# Editing an antibody Fv against a DUF1018 protein

The target was a DUF1018 domain-containing protein from Xanthomonadaceae, possibly just one domain of it: MADRDFHISKPLVKALRRYAHGTKGLDEPTYRLHLQAVGATSTLNLTRGQHEALLARLRALPDAPRKAQGRAA

The starting Fv, with heavy (HC) and light (LC) chains each numbered sequentially, was: VH: EVQLVQSGAEVKKPGSSVKVSCKASGYTSSTYGISWVRQAPGQGLEWMGVIITVYDFTNYAQKFQGRVTITADESTSTAYMELSSLRSEDTAVYYCARREGILSPEATYWGQGTLVTVSS VL: NFMLTQPHSVSESPGKTVTISCTRSSGSIGSGPVQWYQQRPGSAPTTVIYENNKRASGVPDRFSGSIDSSSNSASLTISGLKTEDEADYYCQSDDRSSISSVFGGGTKLTVL

Co-folded model of the target and the binder:
């Protein structure tokens, strides 16, 4: 079994969502488009490989303005 | 190619703190984890904690919870480990170790180690 | 929340084969990939095996790794033993429930 096929842990799920919605300011529909682009149906079901691909996509986005970074998505 | 260069040896008094740095070169991705591992004289490797830099996510071994702080500065590609309330049993070589990709077990790169001596 | 147990020491003659075991105390050895590190005296550890059985770059093919579900253990096997193989060897696997690492206690390999 390749290590990249294992699901990511729950603490990483929480950290990733905070990064996507807070730091990057994505709303839920936009976040879900990025999930779909890496072949995932939910954050809870991300494999390690999908997580790395998703993070690469989010990292390429500009950070949200400071006011928006403080909001929960 | 990734190289990890750590700060130099330190001699500390009991009750003080130490902060060890670990500078990475040749790799700038923020999708990696930096672990800190120590080794007391004649003893084995002991995991202290990890930072996942992009998330500023940290997790510490319970033994060190409350005394250790791991941080990173992405602008300088440097991670730090600070251990407070030092005791003689904290005398050890402290290593940083970096894994390619988040939670990827691919080849781990190790720093050269930093000797911290705690004596009165 | 598990331990990895290694023999404290092993020894064998040049040219022979040695196997170092790494037994997981709870949960399956197959639930997370196992790494093996070599540490020569006075030096930092270096990776020899990752993901159970993959050799790190530059590691000779006489080093091999395996896992065995029936004994709940991993093994590092070194064939054609050379004097430069004399070192401490550590297994490692992650505790996937908490994003923490577990190291075995280490095995001193002596090449006589």
């Amino acid at each position: 079994m390749a290590d990249r096929d294992f699901h990511i842990s729950k603490p990483l799920v929480k950290a990733l969502r905070r990064y996507a919605h807070g730091t990057k300011g994505l709303d839920e529909p936009t976040y879900r488009l990025h999930l779909q682009a890496v072949g995932a149906t939910s954050t809870l079901n991300l494999t390690r490989g999908q997580h790395e691909a998703l993070l690469a996509r989010l990292r390429a986005l500009p950070d949200a303005p400071r006011k928006a970074q403080g909001r929960a998505a | 190619e990734v190289q990890l260069v750590q700060s130099g040896a330190e001699v500390k008094k009991p009750g003080s703190s130490v902060k060890v740095s670990c500078k990475a070169s040749g790799y700038t991705s923020s999708t990696y984890g930096i672990s800190w591992v120590r080794q007391a004289p004649g003893q084995g490797l002991e995991w202290m904690g990890v930072i996942i830099t992009v998330y500023d996510f940290t997790n510490y071994a319970q033994k060190f919870q409350g005394r250790v702080t791991i941080t990173a500065d992405e602008s300088t590609s440097t991670a730090y480990m600070e251990l407070s309330s030092l005791r003689s049993e904290d005398t050890a070589v402290y290593y940083c170790a970096r894994r390619e990709g988040i939670l990827s077990p691919e080849a781990t790169y190790w720093g050269q180690g930093t000797l911290v001596t705690v004596s009165s | 929340n598990f331990m990895l147990t290694q023999p404290h020491s092993v020894s064998e003659s040049p040219g022979k084969t040695v196997t170092i075991s790494c037994t997981r105390s709870s949960g399956s050895i197959g639930s997370g990939p196992v790494q093996w590190y070599q540490q020569r005296p006075g030096s930092a550890p270096t990776t020899v095996i990752y993901e159970n059985n993959k050799r790190a770059s530059g590691v000779p093919d006489r080093f091999s790794g395996s896992i065995d579900s029936s004994s709940n253990s991993a093994s590092l096997t070194i064939s054609g033993l050379k004097t430069e193989d004399e070192a401490d060897y550590y297994c490692q696997s992650d505790d996937r429930s908490s994003i923490s690492s577990v190291f075995g206690g280490g095995t001193k390999l002596t090449v006589l």

All structures and effects on binding came from computation, not from experiment.

## 1. HC G101K and P105N

Summary for HC G101K with P105N: a neutral change in predicted binding. In CDR-H3, Lys101 packed against target Glu52, which glycine had only grazed, while Asn105 lost proline's faint touch on target Arg48. The starting design remained the current lead.

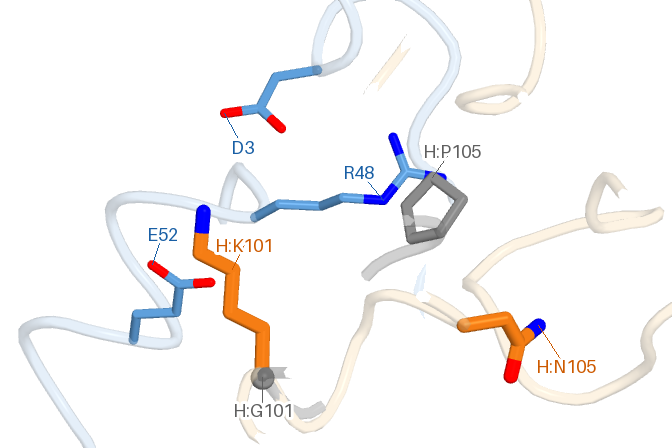
HC G101K and P105N near target Asp3, Arg48 and Glu52, with old side chains gray, new ones orange and target residues blue. Here and below, any dashes link polar atoms that lie close in one sampled model; the text goes by what most predictions agree on, which may be fewer bonds.

## 2. HC I102L and S104R

With HC I102L and S104R, both in CDR-H3, predicted binding held. Position 102 traded packing on target His51 for Glu52, Arg104 merely skimmed the surface, as serine had, and LC Pro33 settled against target Arg48. Neither edit was kept.

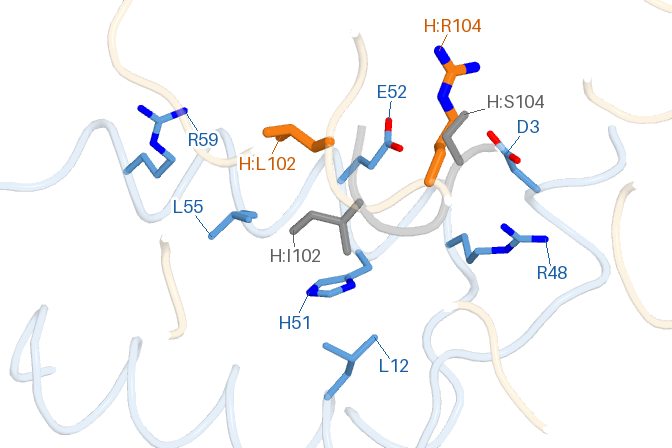
HC I102L and S104R, with target residues including Arg48, His51 and Glu52.

## 3. HC Y55I and G101R

The HC Y55I, G101R variant was predicted to bind more weakly than the current lead and was dropped. In CDR-H2, Tyr55 had nestled among target Leu12, Ala15, Leu16, Tyr19 and Leu55 while hydrogen-bonding to His51; HC Gly101 had contributed little. No reliable pose emerged, but isoleucine plausibly underfilled that largely hydrophobic pocket.

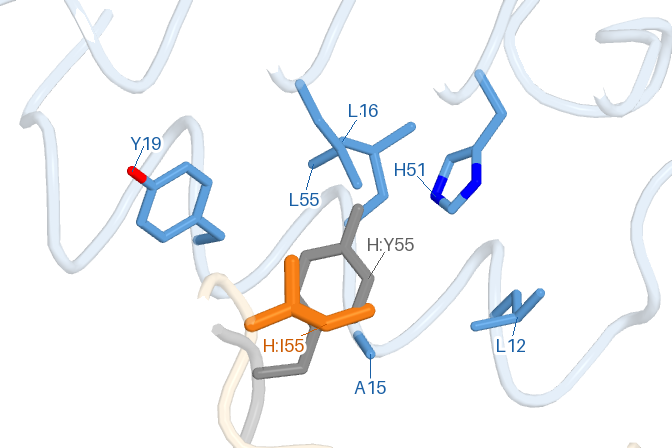
HC Y55I with target Leu12, Ala15, Leu16, Tyr19, His51 and Leu55.

## 4. HC V54F, LC P33R and R96E

Taken together, HC V54F, LC P33R and LC R96E were a predicted setback. HC Val54 had rested on target Tyr19 and Leu55, LC Pro33 had brushed Phe6, and LC Arg96 had hydrogen-bonded to the His7 backbone. Glutamate cannot donate such a bond, but the pose was too uncertain to assign blame. All were discarded.

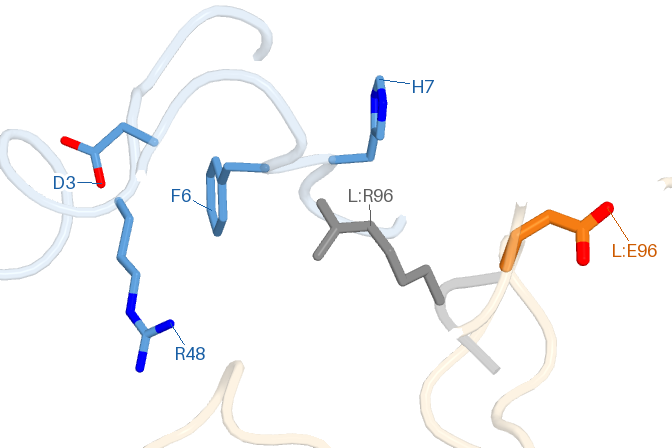
LC R96E with target Asp3, Phe6, His7 and Arg48.

## 5. LC P33V and S97N

After LC P33V and S97N, predicted binding improved. In CDR-L1, Val33 exchanged proline's glancing contact with target Phe6 for packing on Asp3, which LC Glu51 now also met. Asn97 in CDR-L3 only just reached target Pro11. Engaging the target's N-terminus may have helped, and this variant became the current lead.

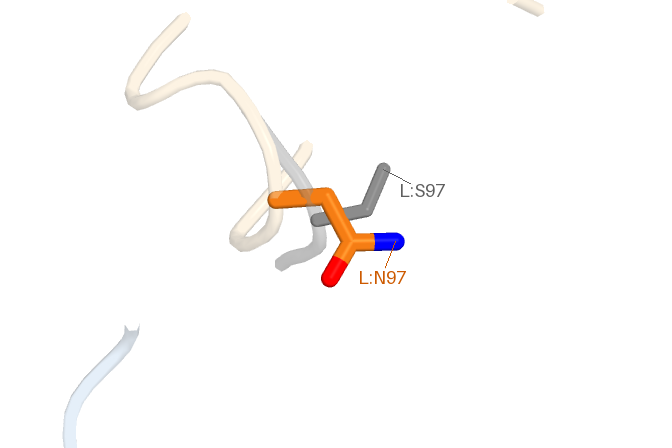
LC S97N, with no target residue close enough to draw.

## 6. HC L103A and LC G32S

For the HC L103A, LC G32S variant, computed binding was stronger than the current lead's. Shortening HC Leu103 gave up its packing and backbone hydrogen bond to target Glu52, and LC Ser32 only brushed Phe6. The benefit seemed indirect: HC Arg99 formed a salt bridge with target Asp3, while LC Glu51 packed on Ala2 and hydrogen-bonded to the Asp3 backbone. Both edits were carried forward.

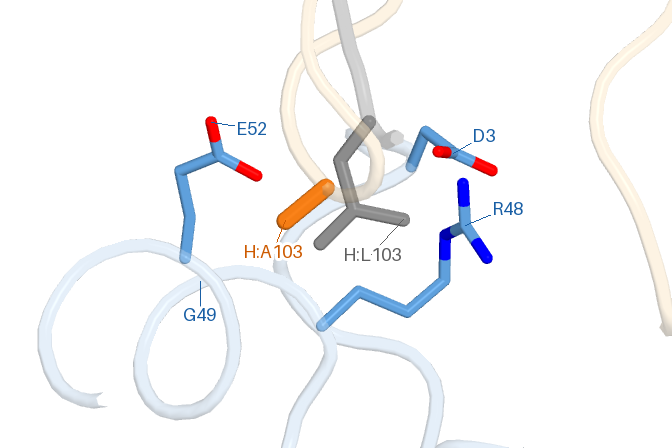
HC L103A with target Asp3, Arg48, Gly49 and Glu52.

## 7. HC E100P, LC N97S and S98T

Summary for HC E100P with LC N97S and S98T: a predicted improvement. Neither HC 100 nor LC 98 made lasting contact before or after, and the restored LC Ser97 lay just within reach of target Ser9 and Pro11. The LC Arg96 backbone gained a hydrogen bond to Ser9, perhaps through altered loop shape. This became the current lead.

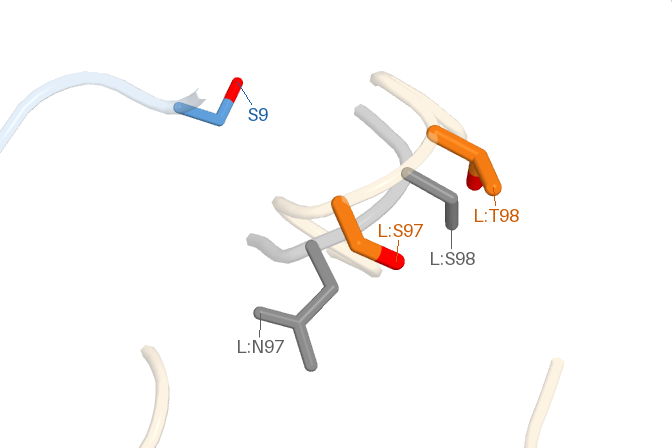
LC N97S and S98T with target Ser9.

## 8. HC Y55W and I102F

With HC Y55W and I102F, predicted binding worsened sharply, and both were rejected. HC Tyr55 had occupied its helical pocket, and HC Ile102 had by now come to pack on target Arg4, Gly49 and Glu52. The larger rings may not have fitted, though the variant could not be placed with confidence.

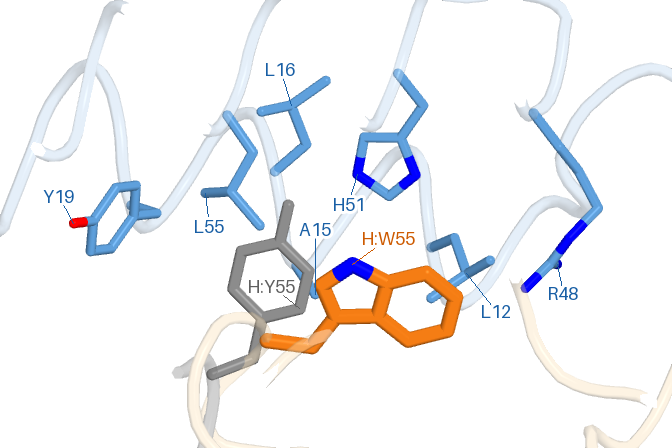
HC Y55W laid onto the earlier pose, with target residues including Leu12, Tyr19 and His51.

## 9. HC T31R and R99K

The HC T31R, R99K variant was predicted to bind far more weakly than the current lead. In CDR-H1, Thr31 had hydrogen-bonded to target Arg48 and Glu52; arginine kept only packing on Glu52. HC Lys99 lost the Asp3 salt bridge despite retaining the charge, suggesting that geometry mattered, and HC Tyr32 also released Asp3. Neither edit survived.

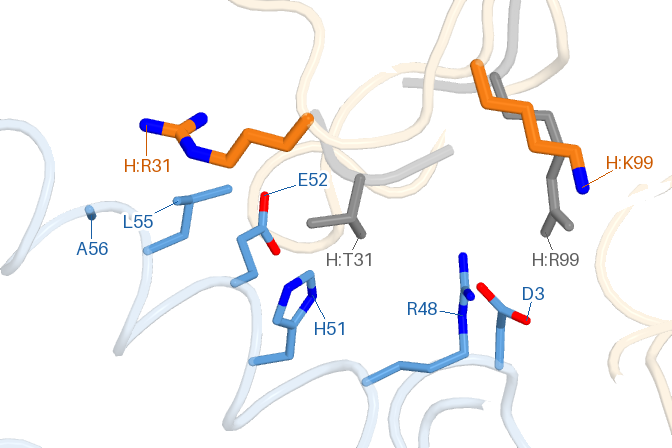
HC T31R and R99K, with target residues including Asp3, Arg48 and Glu52.

## 10. HC T31Q and G101Y

HC T31Q with G101Y amounted to a large predicted setback. HC Gln31, polar but longer, kept none of threonine's contacts, and HC Tyr32 lost target Asp3 and Arg48. HC Tyr101 grazed Glu52 much as glycine had, so CDR-H1 seemed the likelier trouble. The pair was dropped.

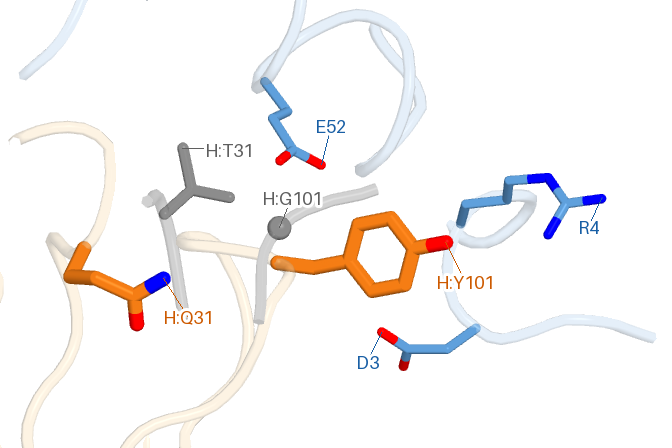
HC T31Q and G101Y with target Asp3, Arg4 and Glu52, the old binder laid onto the new pose.

## 11. HC F57M and G101R

Following HC F57M and G101R, modelled binding held steady. In CDR-H2, Met57 replaced phenylalanine's packing on target Pro11 with light touches on Pro11, Leu12 and Ala15. HC Arg101 hardly engaged target Glu52, and its tolerance here pointed toward Y55I as the problem in variant 3. The current lead stood.

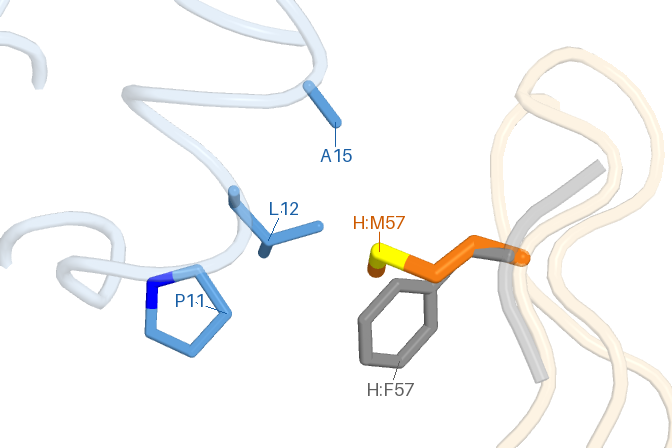
HC F57M with target Pro11, Leu12 and Ala15.

## 12. HC I102D and LC E51Y

For the HC I102D, LC E51Y variant, expected binding was weaker than the current lead's. The pose shifted: HC Asp102 left isoleucine's site for target Ser9, Leu12 and Arg48, and LC Tyr51, in CDR-L2, hydrogen-bonded to the backbone of Arg4 instead of Asp3. These contacts apparently failed to offset HC Tyr32 losing Asp3 and Arg48. Neither edit was retained.

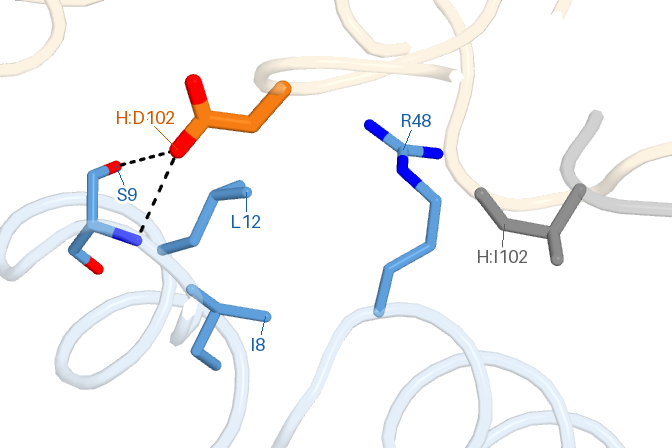
HC I102D with target Ile8, Ser9, Leu12 and Arg48, the old binder laid onto the new pose.

## 13. HC Y55N and F57Y

Summary for HC Y55N with F57Y: a large predicted setback. Of the whole pocket, HC Asn55 retained only target Tyr19. HC Tyr57 spread over target Pro11, Leu12 and Ala15, but seemingly could not replace the lost ring and its His51 hydrogen bond. The variant was set aside.

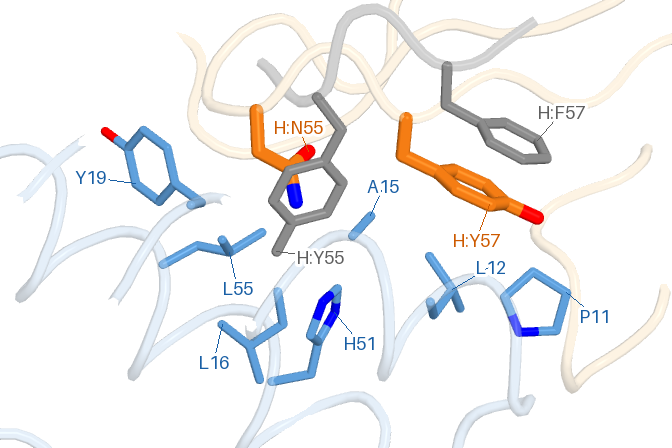
HC Y55N and F57Y, with target residues including Pro11, Tyr19 and His51.

## 14. LC E51D and R96L

With LC E51D and R96L, predicted binding fell steeply. LC Glu51 had held target Ala2 and Asp3, and LC Arg96 had held Phe6, His7 and Ser9. A shorter acid and a nonpolar leucine plausibly loosened this grip, although no dependable pose confirmed it. Both were discarded.

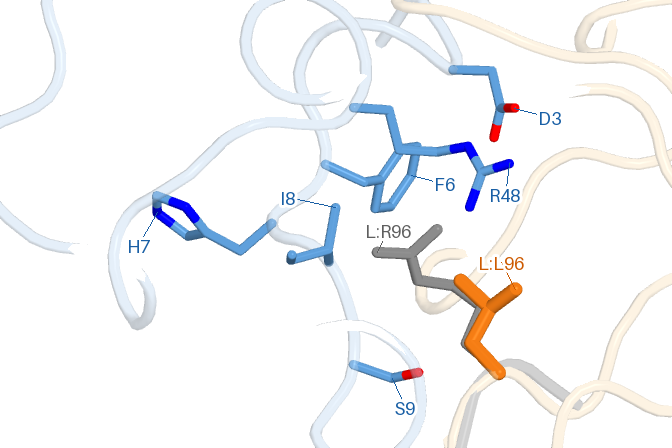
LC R96L laid onto the earlier pose, with target residues including Phe6, His7 and Ser9.

## 15. HC T31S and LC N52M

The HC T31S, LC N52M variant was computed to bind more weakly than the current lead and was not kept. HC Ser31 lost threonine's contacts despite keeping a hydroxyl, hinting that the methyl group helped seat it. LC 52 merely swapped a faint contact with target Met1 for Phe6. The salt bridge from framework HC Glu74 to target Arg59 also disappeared.

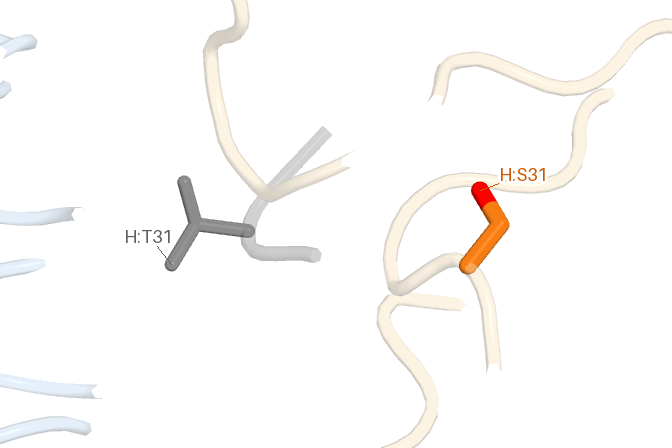
HC T31S, the old binder laid onto the new pose, with no target residue near enough to draw.

## 16. HC R99Y and LC S32W

HC R99Y with LC S32W was a major predicted setback. LC Trp32 packed on target Phe6 and Arg48, well beyond serine's light touch, but the pose shifted. HC Tyr99, being uncharged, could not keep the Asp3 salt bridge, and HC Thr31 and Tyr32 lost hydrogen bonds to Glu52 and Asp3, respectively. Those losses probably outweighed the new contacts, and the pair was rejected.

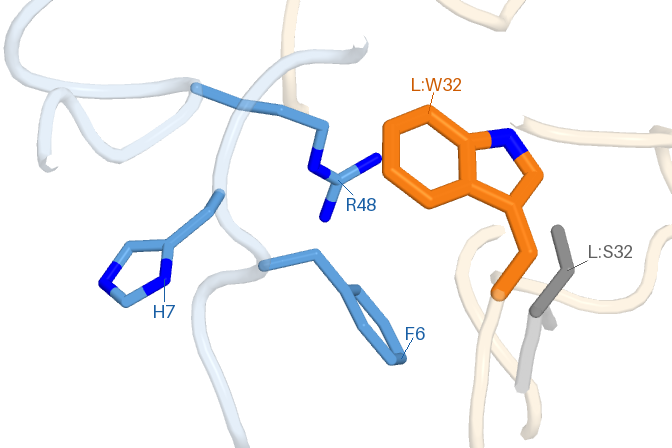
LC S32W with target Phe6, His7 and Arg48.

## The final design and what the target favored

The best design was variant 7, carrying HC E100P and L103A with LC G32S, P33V and S98T: VH: EVQLVQSGAEVKKPGSSVKVSCKASGYTSSTYGISWVRQAPGQGLEWMGVIITVYDFTNYAQKFQGRVTITADESTSTAYMELSSLRSEDTAVYYCARRPGIASPEATYWGQGTLVTVSS VL: NFMLTQPHSVSESPGKTVTISCTRSSGSIGSSVVQWYQQRPGSAPTTVIYENNKRASGVPDRFSGSIDSSSNSASLTISGLKTEDEADYYCQSDDRSTISSVFGGGTKLTVL

It was predicted to bind far better than the start, with moderate confidence in the modelled interface.

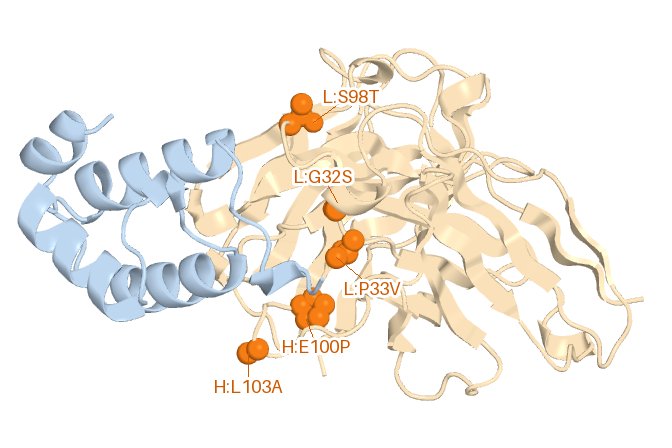
The final complex, target pale blue and binder pale orange, with side chains that differ from the start as orange spheres.

On the target's helices, the predictions favored tyrosine at HC 55, filling the hydrophobic pocket and hydrogen-bonding to His51, with nonpolar support from HC Val54, HC Phe57 and LC Ile99. They also favored threonine at HC 31 against target Arg48 and Glu52, and an aliphatic residue at HC 102. Along the target's N-terminal stretch, the preferred partners were mostly long and charged: HC Arg99 and LC Glu51, joined by HC Tyr32, around Asp3, and LC Arg96 along Phe6, His7 and Ser9.

The predicted gains came from modest side chains placed near these anchors, while bulk at HC 101 brought no evident benefit. The predictions argued against resizing HC 31 or 55, putting a ring or an acid at HC 102, or replacing the charged anchors, even conservatively. Because edits always came in groups, each single-position preference remained an inference.